Minibinder variants against an Hpt domain-containing protein from Adhaeribacter

Target sequence: MDKGAEIERIKFQINFLRYSRGNILVLRSLIEDALELLDPLEEDLQGNSHFTTLSRIADKFLSEAAIKHEALLQDNFEYAQQQSLHDIDNLLSYLKERDLTL

Starting binder sequence: MKKELFRLFMRLVIKAAKGASKEIRKFVDKVDKEREKELKKAKTDDEAVYILFLAFRDLHKEIAKRKDDKLRQKLIEIGTKIIKRIN

A model of the two together, with the target as the first chain:
Amino acid sequence: MDKGAEIERIKFQINFLRYSRGNILVLRSLIEDALELLDPLEEDLQGNSHFTTLSRIADKFLSEAAIKHEALLQDNFEYAQQQSLHDIDNLLSYLKERDLTL
Amino acid sequence: MKKELFRLFMRLVIKAAKGASKEIRKFVDKVDKEREKELKKAKTDDEAVYILFLAFRDLHKEIAKRKDDKLRQKLIEIGTKIIKRIN
Repeated sequence: MDKGAEIERIKFQINFLRYSRGNILVLRSLIEDALELLDPLEEDLQGNSHFTTLSRIADKFLSEAAIKHEALLQDNFEYAQQQSLHDIDNLLSYLKERDLTL
Repeated sequence: MKKELFRLFMRLVIKAAKGASKEIRKFVDKVDKEREKELKKAKTDDEAVYILFLAFRDLHKEIAKRKDDKLRQKLIEIGTKIIKRIN
């Protein structure tokens, strides 16, 4: 896996989502992809506020039950999307800096 | 309307990939065919946009894996043009 290319793709797709209408299917895919990249760093990310918050959103919004409750998702979806994109952007910047040994 | 954005995206990618390797051209055609099948079943604009998103992801991953940096950068340029049309 080329981590640099995956970071480029996910950051580009964050912009894709920001400039389109909110989209739970796209958001779920981005969160899953980001967490997959971050999985090897789970120990290093203990206590990181962005990682903690993203993990909570993932637990709440990516479950099968959460998807079935679309009406409830609409009430908080915009907030969850904005927060998720912010957390992903910060975490992937951290990963990029670490991989470049900055 | 959003389905036409997918088709425009894939048309531009197929054109851009004409100079790429045989394996990349075959993969681009595969993504076009498989995602078009899903697109025809899509019931909402959100599903159509999601399918476009998946196509971009599939293409970017394979092109990056095969280290065709010129096509990878062109893919980003094409995606940017399509993003501007979603709104």

All structures and binding outcomes here are computed predictions, and none has been checked by experiment.

1. L52->W/I76->K is predicted to strengthen binding and becomes the working design. On binder helix 3, W52 rests against target F16, which leucine only grazes. On helix 4, K76 trades isoleucine's contact with target F12 for a salt bridge to target E8. Binder K61 also loses its contacts with target E6 and R9. Either the larger ring or the new charge pair could account for the gain.

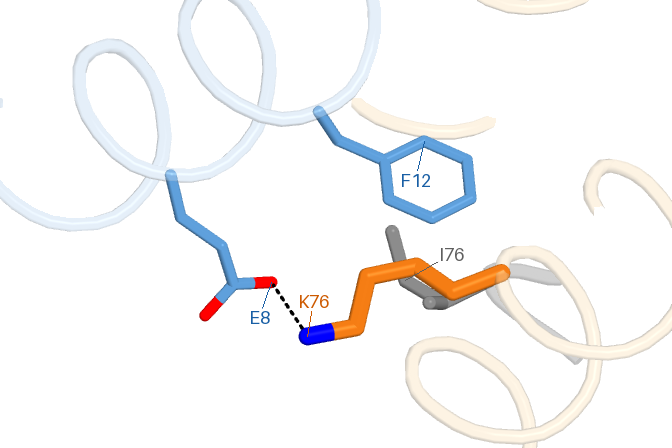
I76->K beside target E8 and F12, with the old side chain in gray, the new one in orange and target residues in blue. In every panel, a dashed line is a polar contact in that particular model; only those that persist from model to model count as bonds in the text.

2. Y50->H ranks far lower than the working design. On helix 3, the tyrosine lies against target L25 and V26, whereas the histidine only skims these residues and target S29. In this setting, the smaller, more polar ring appears to give up hydrophobic contact without gaining a hydrogen bond in return.

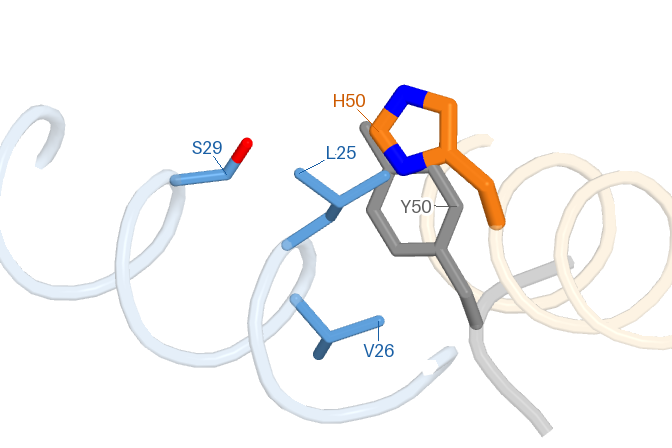
Y50->H with target L25, V26 and S29.

3. D46->M is a much poorer predicted binder and is dropped. The aspartate, near the start of helix 3, forms a salt bridge with target R21 and a backbone hydrogen bond with target N23, though it also lies near the like-charged target E70. The variant cannot be placed reliably on the target, so any role of the lost salt bridge is an inference.

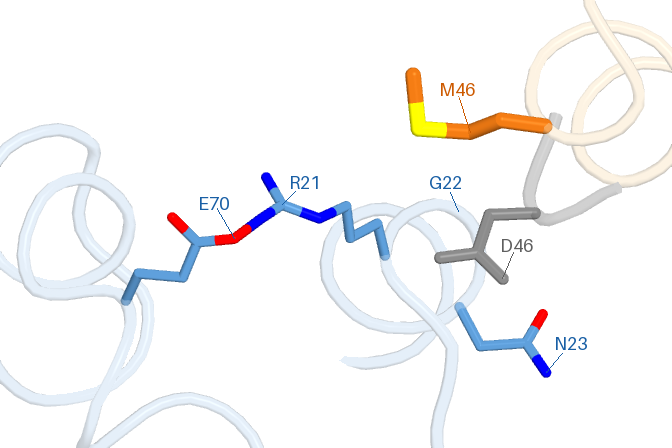
D46->M with target R21, G22, N23 and E70.

4. L54->Y is predicted to weaken binding sharply. The tyrosine on helix 3 presses against target S29, which leucine hardly reaches, but binder D46 loses its hold on target N23 and binder F56 leaves target R9. The bulkier ring may shift how the helix sits, gaining a local contact at the cost of others.

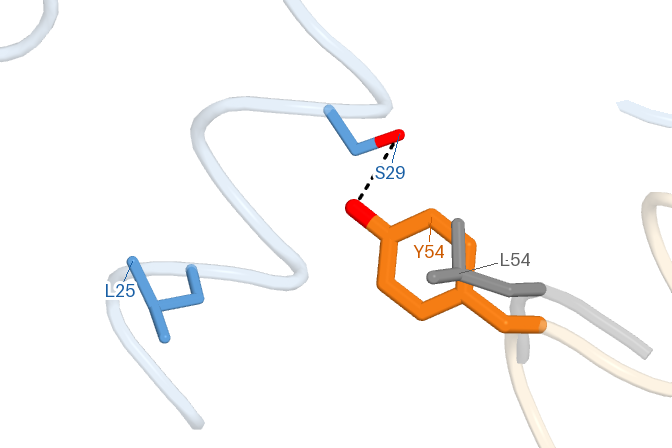
L54->Y with target L25 and S29.

5. Y50->H/K76->L leaves predicted binding about the same, and the working design stands. This time H50 sits against target L25 and V26 and hydrogen bonds to the L25 backbone and to target S29, while binder E47 also reaches L25. L76 exchanges the salt bridge with target E8 for contact with target F12. Only position 76 separates this variant from step 2, so the histidine's fit seems to depend on a residue in another helix.

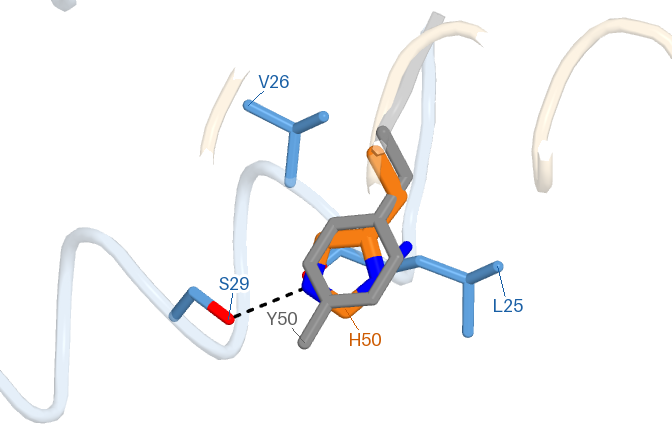
Y50->H beside target L25, V26 and S29.

6. D45->E/W52->S/L54->Y ranks far lower. All three positions are on helix 3. Residue 45 has no stable contact with the target in either form, S52 loses tryptophan's contact with target F16, and Y54 merely brushes target L25. Binder D46 lets go of target R21 and N23. The loss at N23 echoes step 4 and casts suspicion on Y54, although the mutations are not separated here.

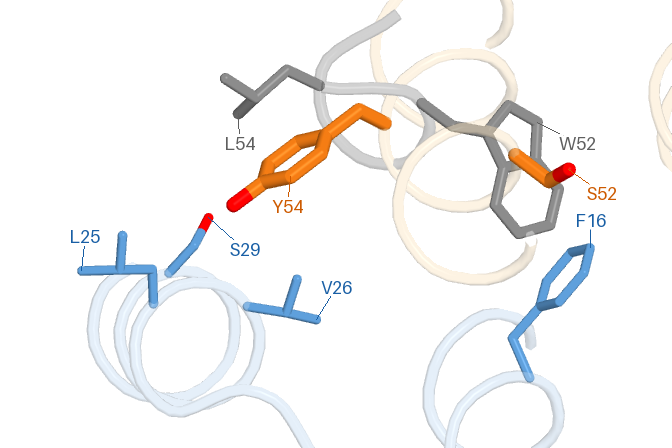
L54->Y and W52->S with target F16, L25, V26 and S29.

7. A64->I/K76->I is predicted to diminish binding and is not kept. I64 on helix 3 makes fuller contact with target A5 than alanine does. I76 returns to target F12 and gives up the salt bridge with target E8, while binder F56 loses contact with target Q13. The added hydrophobic contacts apparently do not repay these losses, and either mutation could be responsible.

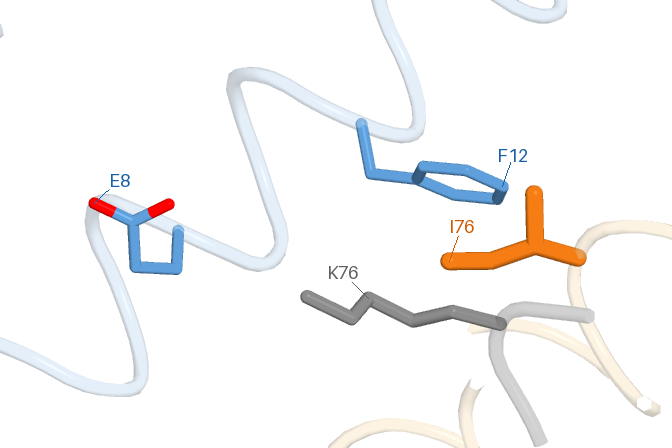
K76->I with target E8 and F12.

8. D46->G/F53->D/K76->Q gives a far poorer predicted binder. G46 keeps the backbone hydrogen bond to target N23 but has no side chain to pair with target R21. In the middle of helix 3, D53 hydrogen bonds to target Q13 and still touches V26, but loses the phenylalanine's contact with target F16. Q76 moves from target E8 to F12. A charge in a largely hydrophobic patch is a plausible cost, as are the lost salt bridges.

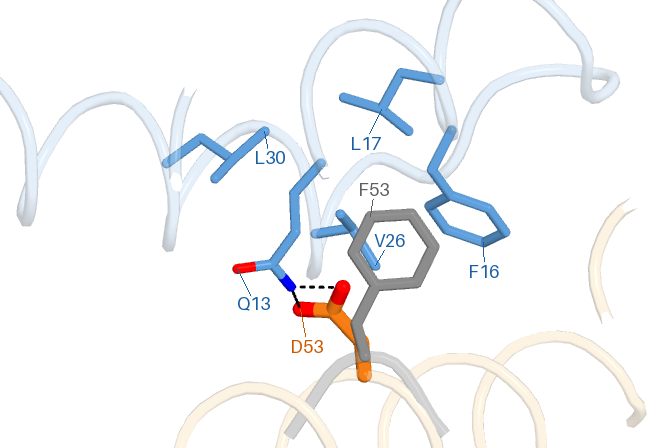
F53->D with target Q13, F16, L17, V26 and L30.

9. V49->H/H60->Q, both on helix 3, ranks lower. Valine is only marginally in contact with the target, whereas H49 reaches target F16, L17 and V26. Q60 stays against target R9 but replaces histidine's hydrogen bond to target E8 with one to the backbone of target A5. The contacts do not clearly explain the decline, though a polar ring may be a poor match for that hydrophobic patch.

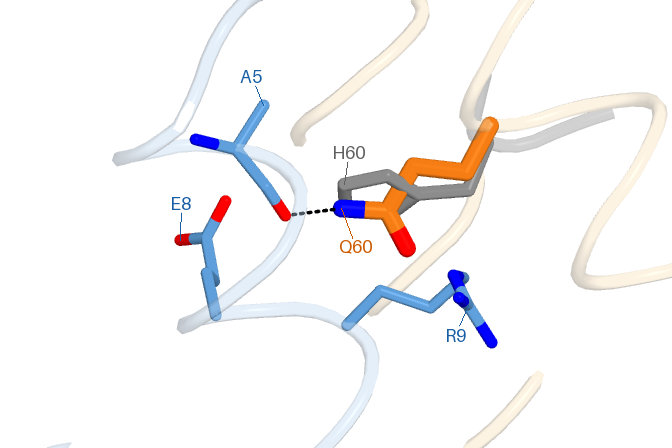
H60->Q with target A5, E8 and R9.

10. Y50->H/W52->L/K76->R is predicted to boost binding, and all three mutations enter the working design. H50 hydrogen bonds to target S29 and the L25 backbone as in step 5, and L52 still touches target F16. R76 keeps the salt bridge with target E8 while also lying against target F12, which lysine does not do. These gains seem to outweigh losses elsewhere, including binder D46's salt bridge to target R21 and binder F53's backbone hydrogen bond to target Q13. No single mutation can take the credit.

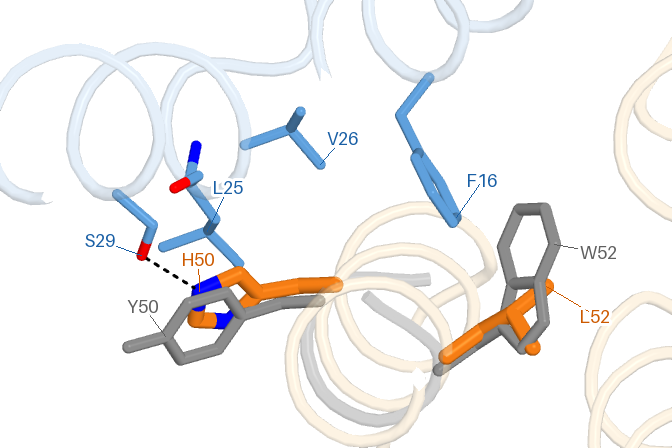
Y50->H and W52->L with target F16, L25, V26 and S29.

11. F53->I/K61->Q ranks far below the new working design. Before the change, F53 nestles among target Q13, F16, V26, S29 and L30, and K61, further along helix 3, pairs with target E36 while lying near R9. The variant has no dependable modelled position on the target. A smaller, branched isoleucine may fail to fill the ring's space, but the loss of the lysine could also matter.

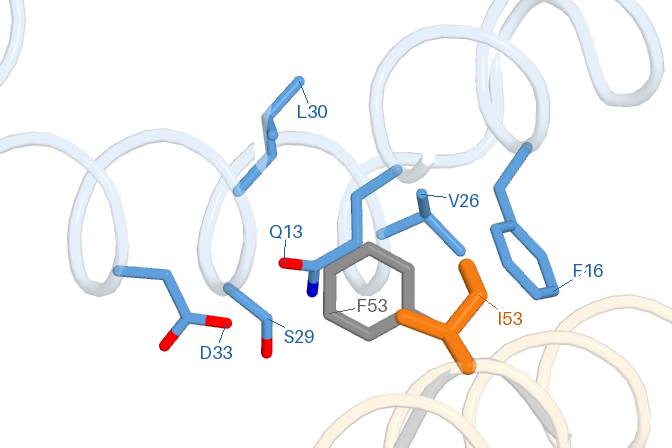
F53->I with target Q13, F16, V26, S29, L30 and D33, the variant overlaid on the earlier design's pose.

12. R76->M is a better predicted binder and is carried forward. Methionine lies against both target E8 and F12, as arginine does, but forms no salt bridge. Elsewhere, binder F53 regains its backbone hydrogen bond to target Q13, and binder H60 loses its hydrogen bond to E8. This single mutation shows that position 76 needs no charge in the model. A long, flexible side chain spanning both target residues seems to matter more.

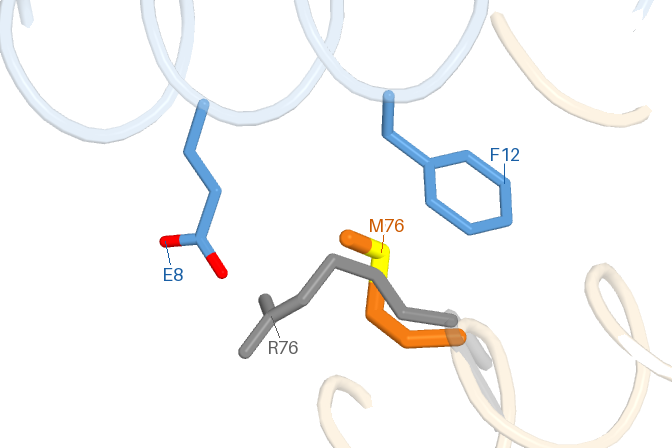
R76->M with target E8 and F12.

13. I14->K/Q73->K makes little difference to predicted binding and is not adopted. Position 14 on helix 1 has no lasting contact with the target as either residue. On helix 4, Q73 only grazes target E8, and K73 forms no stable pair with it. Both positions appear too peripheral for the added charges to count.

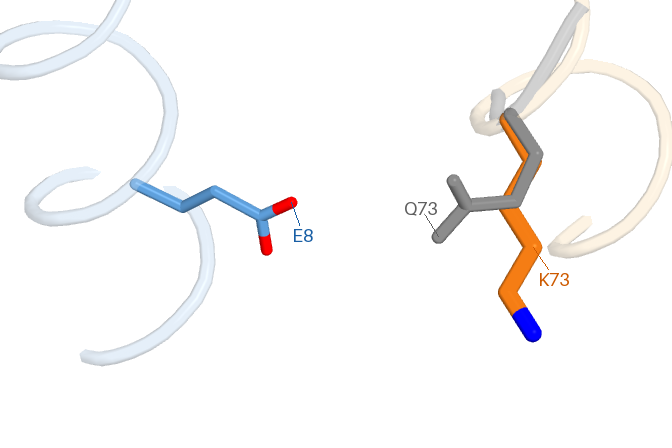
Q73->K with target E8.

14. G79->F is predicted to weaken binding. Glycine on helix 4 scarcely meets target F12, while the new ring lies against both F12 and F16, and binder T80 also reaches F16. However, binder F53 loses contact with target F16, S29 and L30. The added bulk probably unseats an aromatic residue that is already well placed.

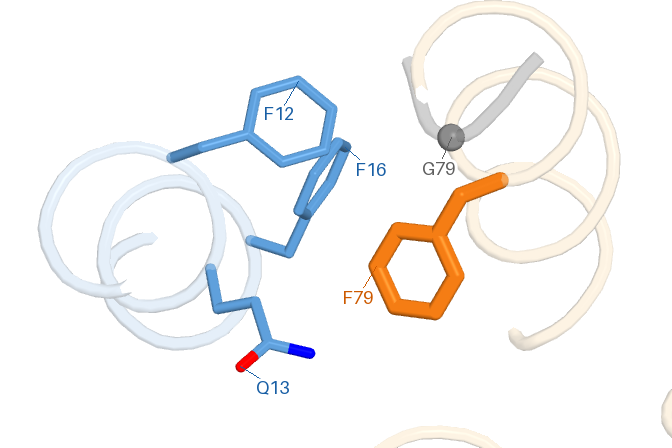
G79->F with target F12, Q13 and F16.

15. F53->Y/F56->D/R57->A, in the middle of helix 3, greatly diminishes predicted binding. Y53 loses target F16 but adds hydrogen bonds to target D33 and the L30 backbone. D56 hydrogen bonds to target Q13 and no longer covers target F12. A57 still touches target R9 but cannot form arginine's salt bridge with D33. The new hydrogen bonds seem a poor exchange for the aromatic contacts and the charge pair, though each mutation's share is unknown.

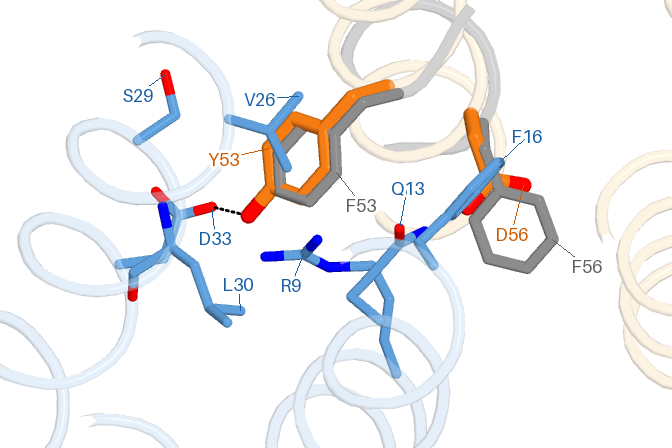
F53->Y and F56->D with target R9, Q13, F16, V26, S29, L30 and D33.

16. H50->M/F56->M/R57->E ranks far lower. The modelled complex is too uncertain to show new contacts, so only the old ones offer clues. Methionine cannot reproduce H50's hydrogen bonds to target L25 and S29, or F56's aromatic face against target F12. E57 puts a negative charge where arginine pairs with target D33, and may be repelled despite the nearby target R9.

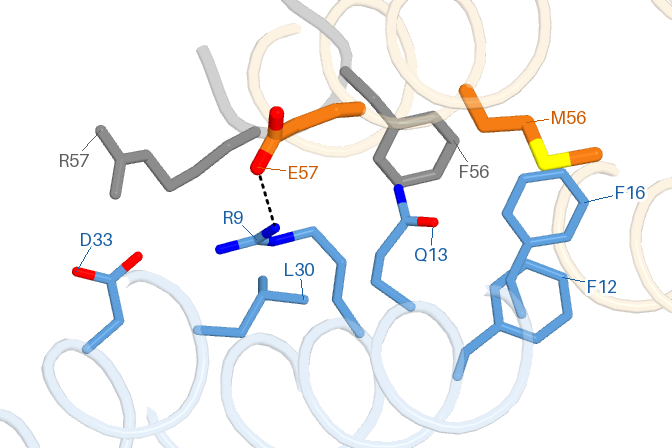
R57->E and F56->M with target R9, F12, Q13, F16, L30 and D33.

17. K61->R ranks about level with the working design, which keeps its lysine. Arginine preserves the salt bridge from helix 3 to target E6 and adds one to target D33, while remaining close to the positive target R9. The extra pairing may add little because binder R57 already engages D33.

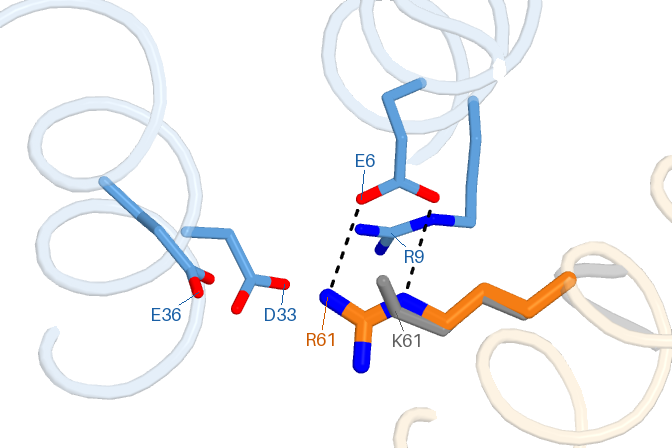
K61->R with target E6, R9, D33 and E36.

The highest-ranked variant is the working design from step 12. It differs from the start by Y50->H/I76->M, is a far better predicted binder, and has a confidently modelled interface.

Final binder sequence: MKKELFRLFMRLVIKAAKGASKEIRKFVDKVDKEREKELKKAKTDDEAVHILFLAFRDLHKEIAKRKDDKLRQKLMEIGTKIIKRIN

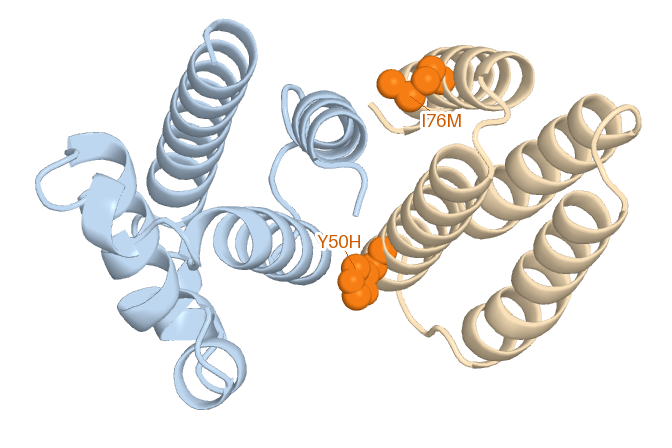
The whole final complex, with the target in pale blue, the binder in pale orange and the side chains changed by Y50->H/I76->M as orange spheres.

Against this target, the predictions favor a hydrophobic center presented by binder helices 3 and 4. Binder F53 fits among target Q13, F16, V26, S29 and L30, binder F56 covers target F12 and Q13, and binder I83 and I86 close over target F16. Position 76 does best with a long side chain that reaches both target E8 and F12, with methionine ahead of arginine. Position 50 suits a ring against target L25 and V26. Histidine serves there when it also hydrogen bonds to the target, as it does alongside L76, R76 or M76 but not in the variant with K76.

Around that center, the predictions favor keeping the polar contacts: binder D46 at target N23, binder H60 against target A5 and R9, and positive side chains at binder 57, 61 and 72 facing target D33, E6 and E8 respectively. Lysine and arginine do about equally well at 61. The changes to avoid are methionine at 46 and bulky rings at 54 or 79, where new contacts come at the expense of existing ones. Every variant that replaces binder F53, F56 or R57 also ranks far lower, although each of those carries several mutations.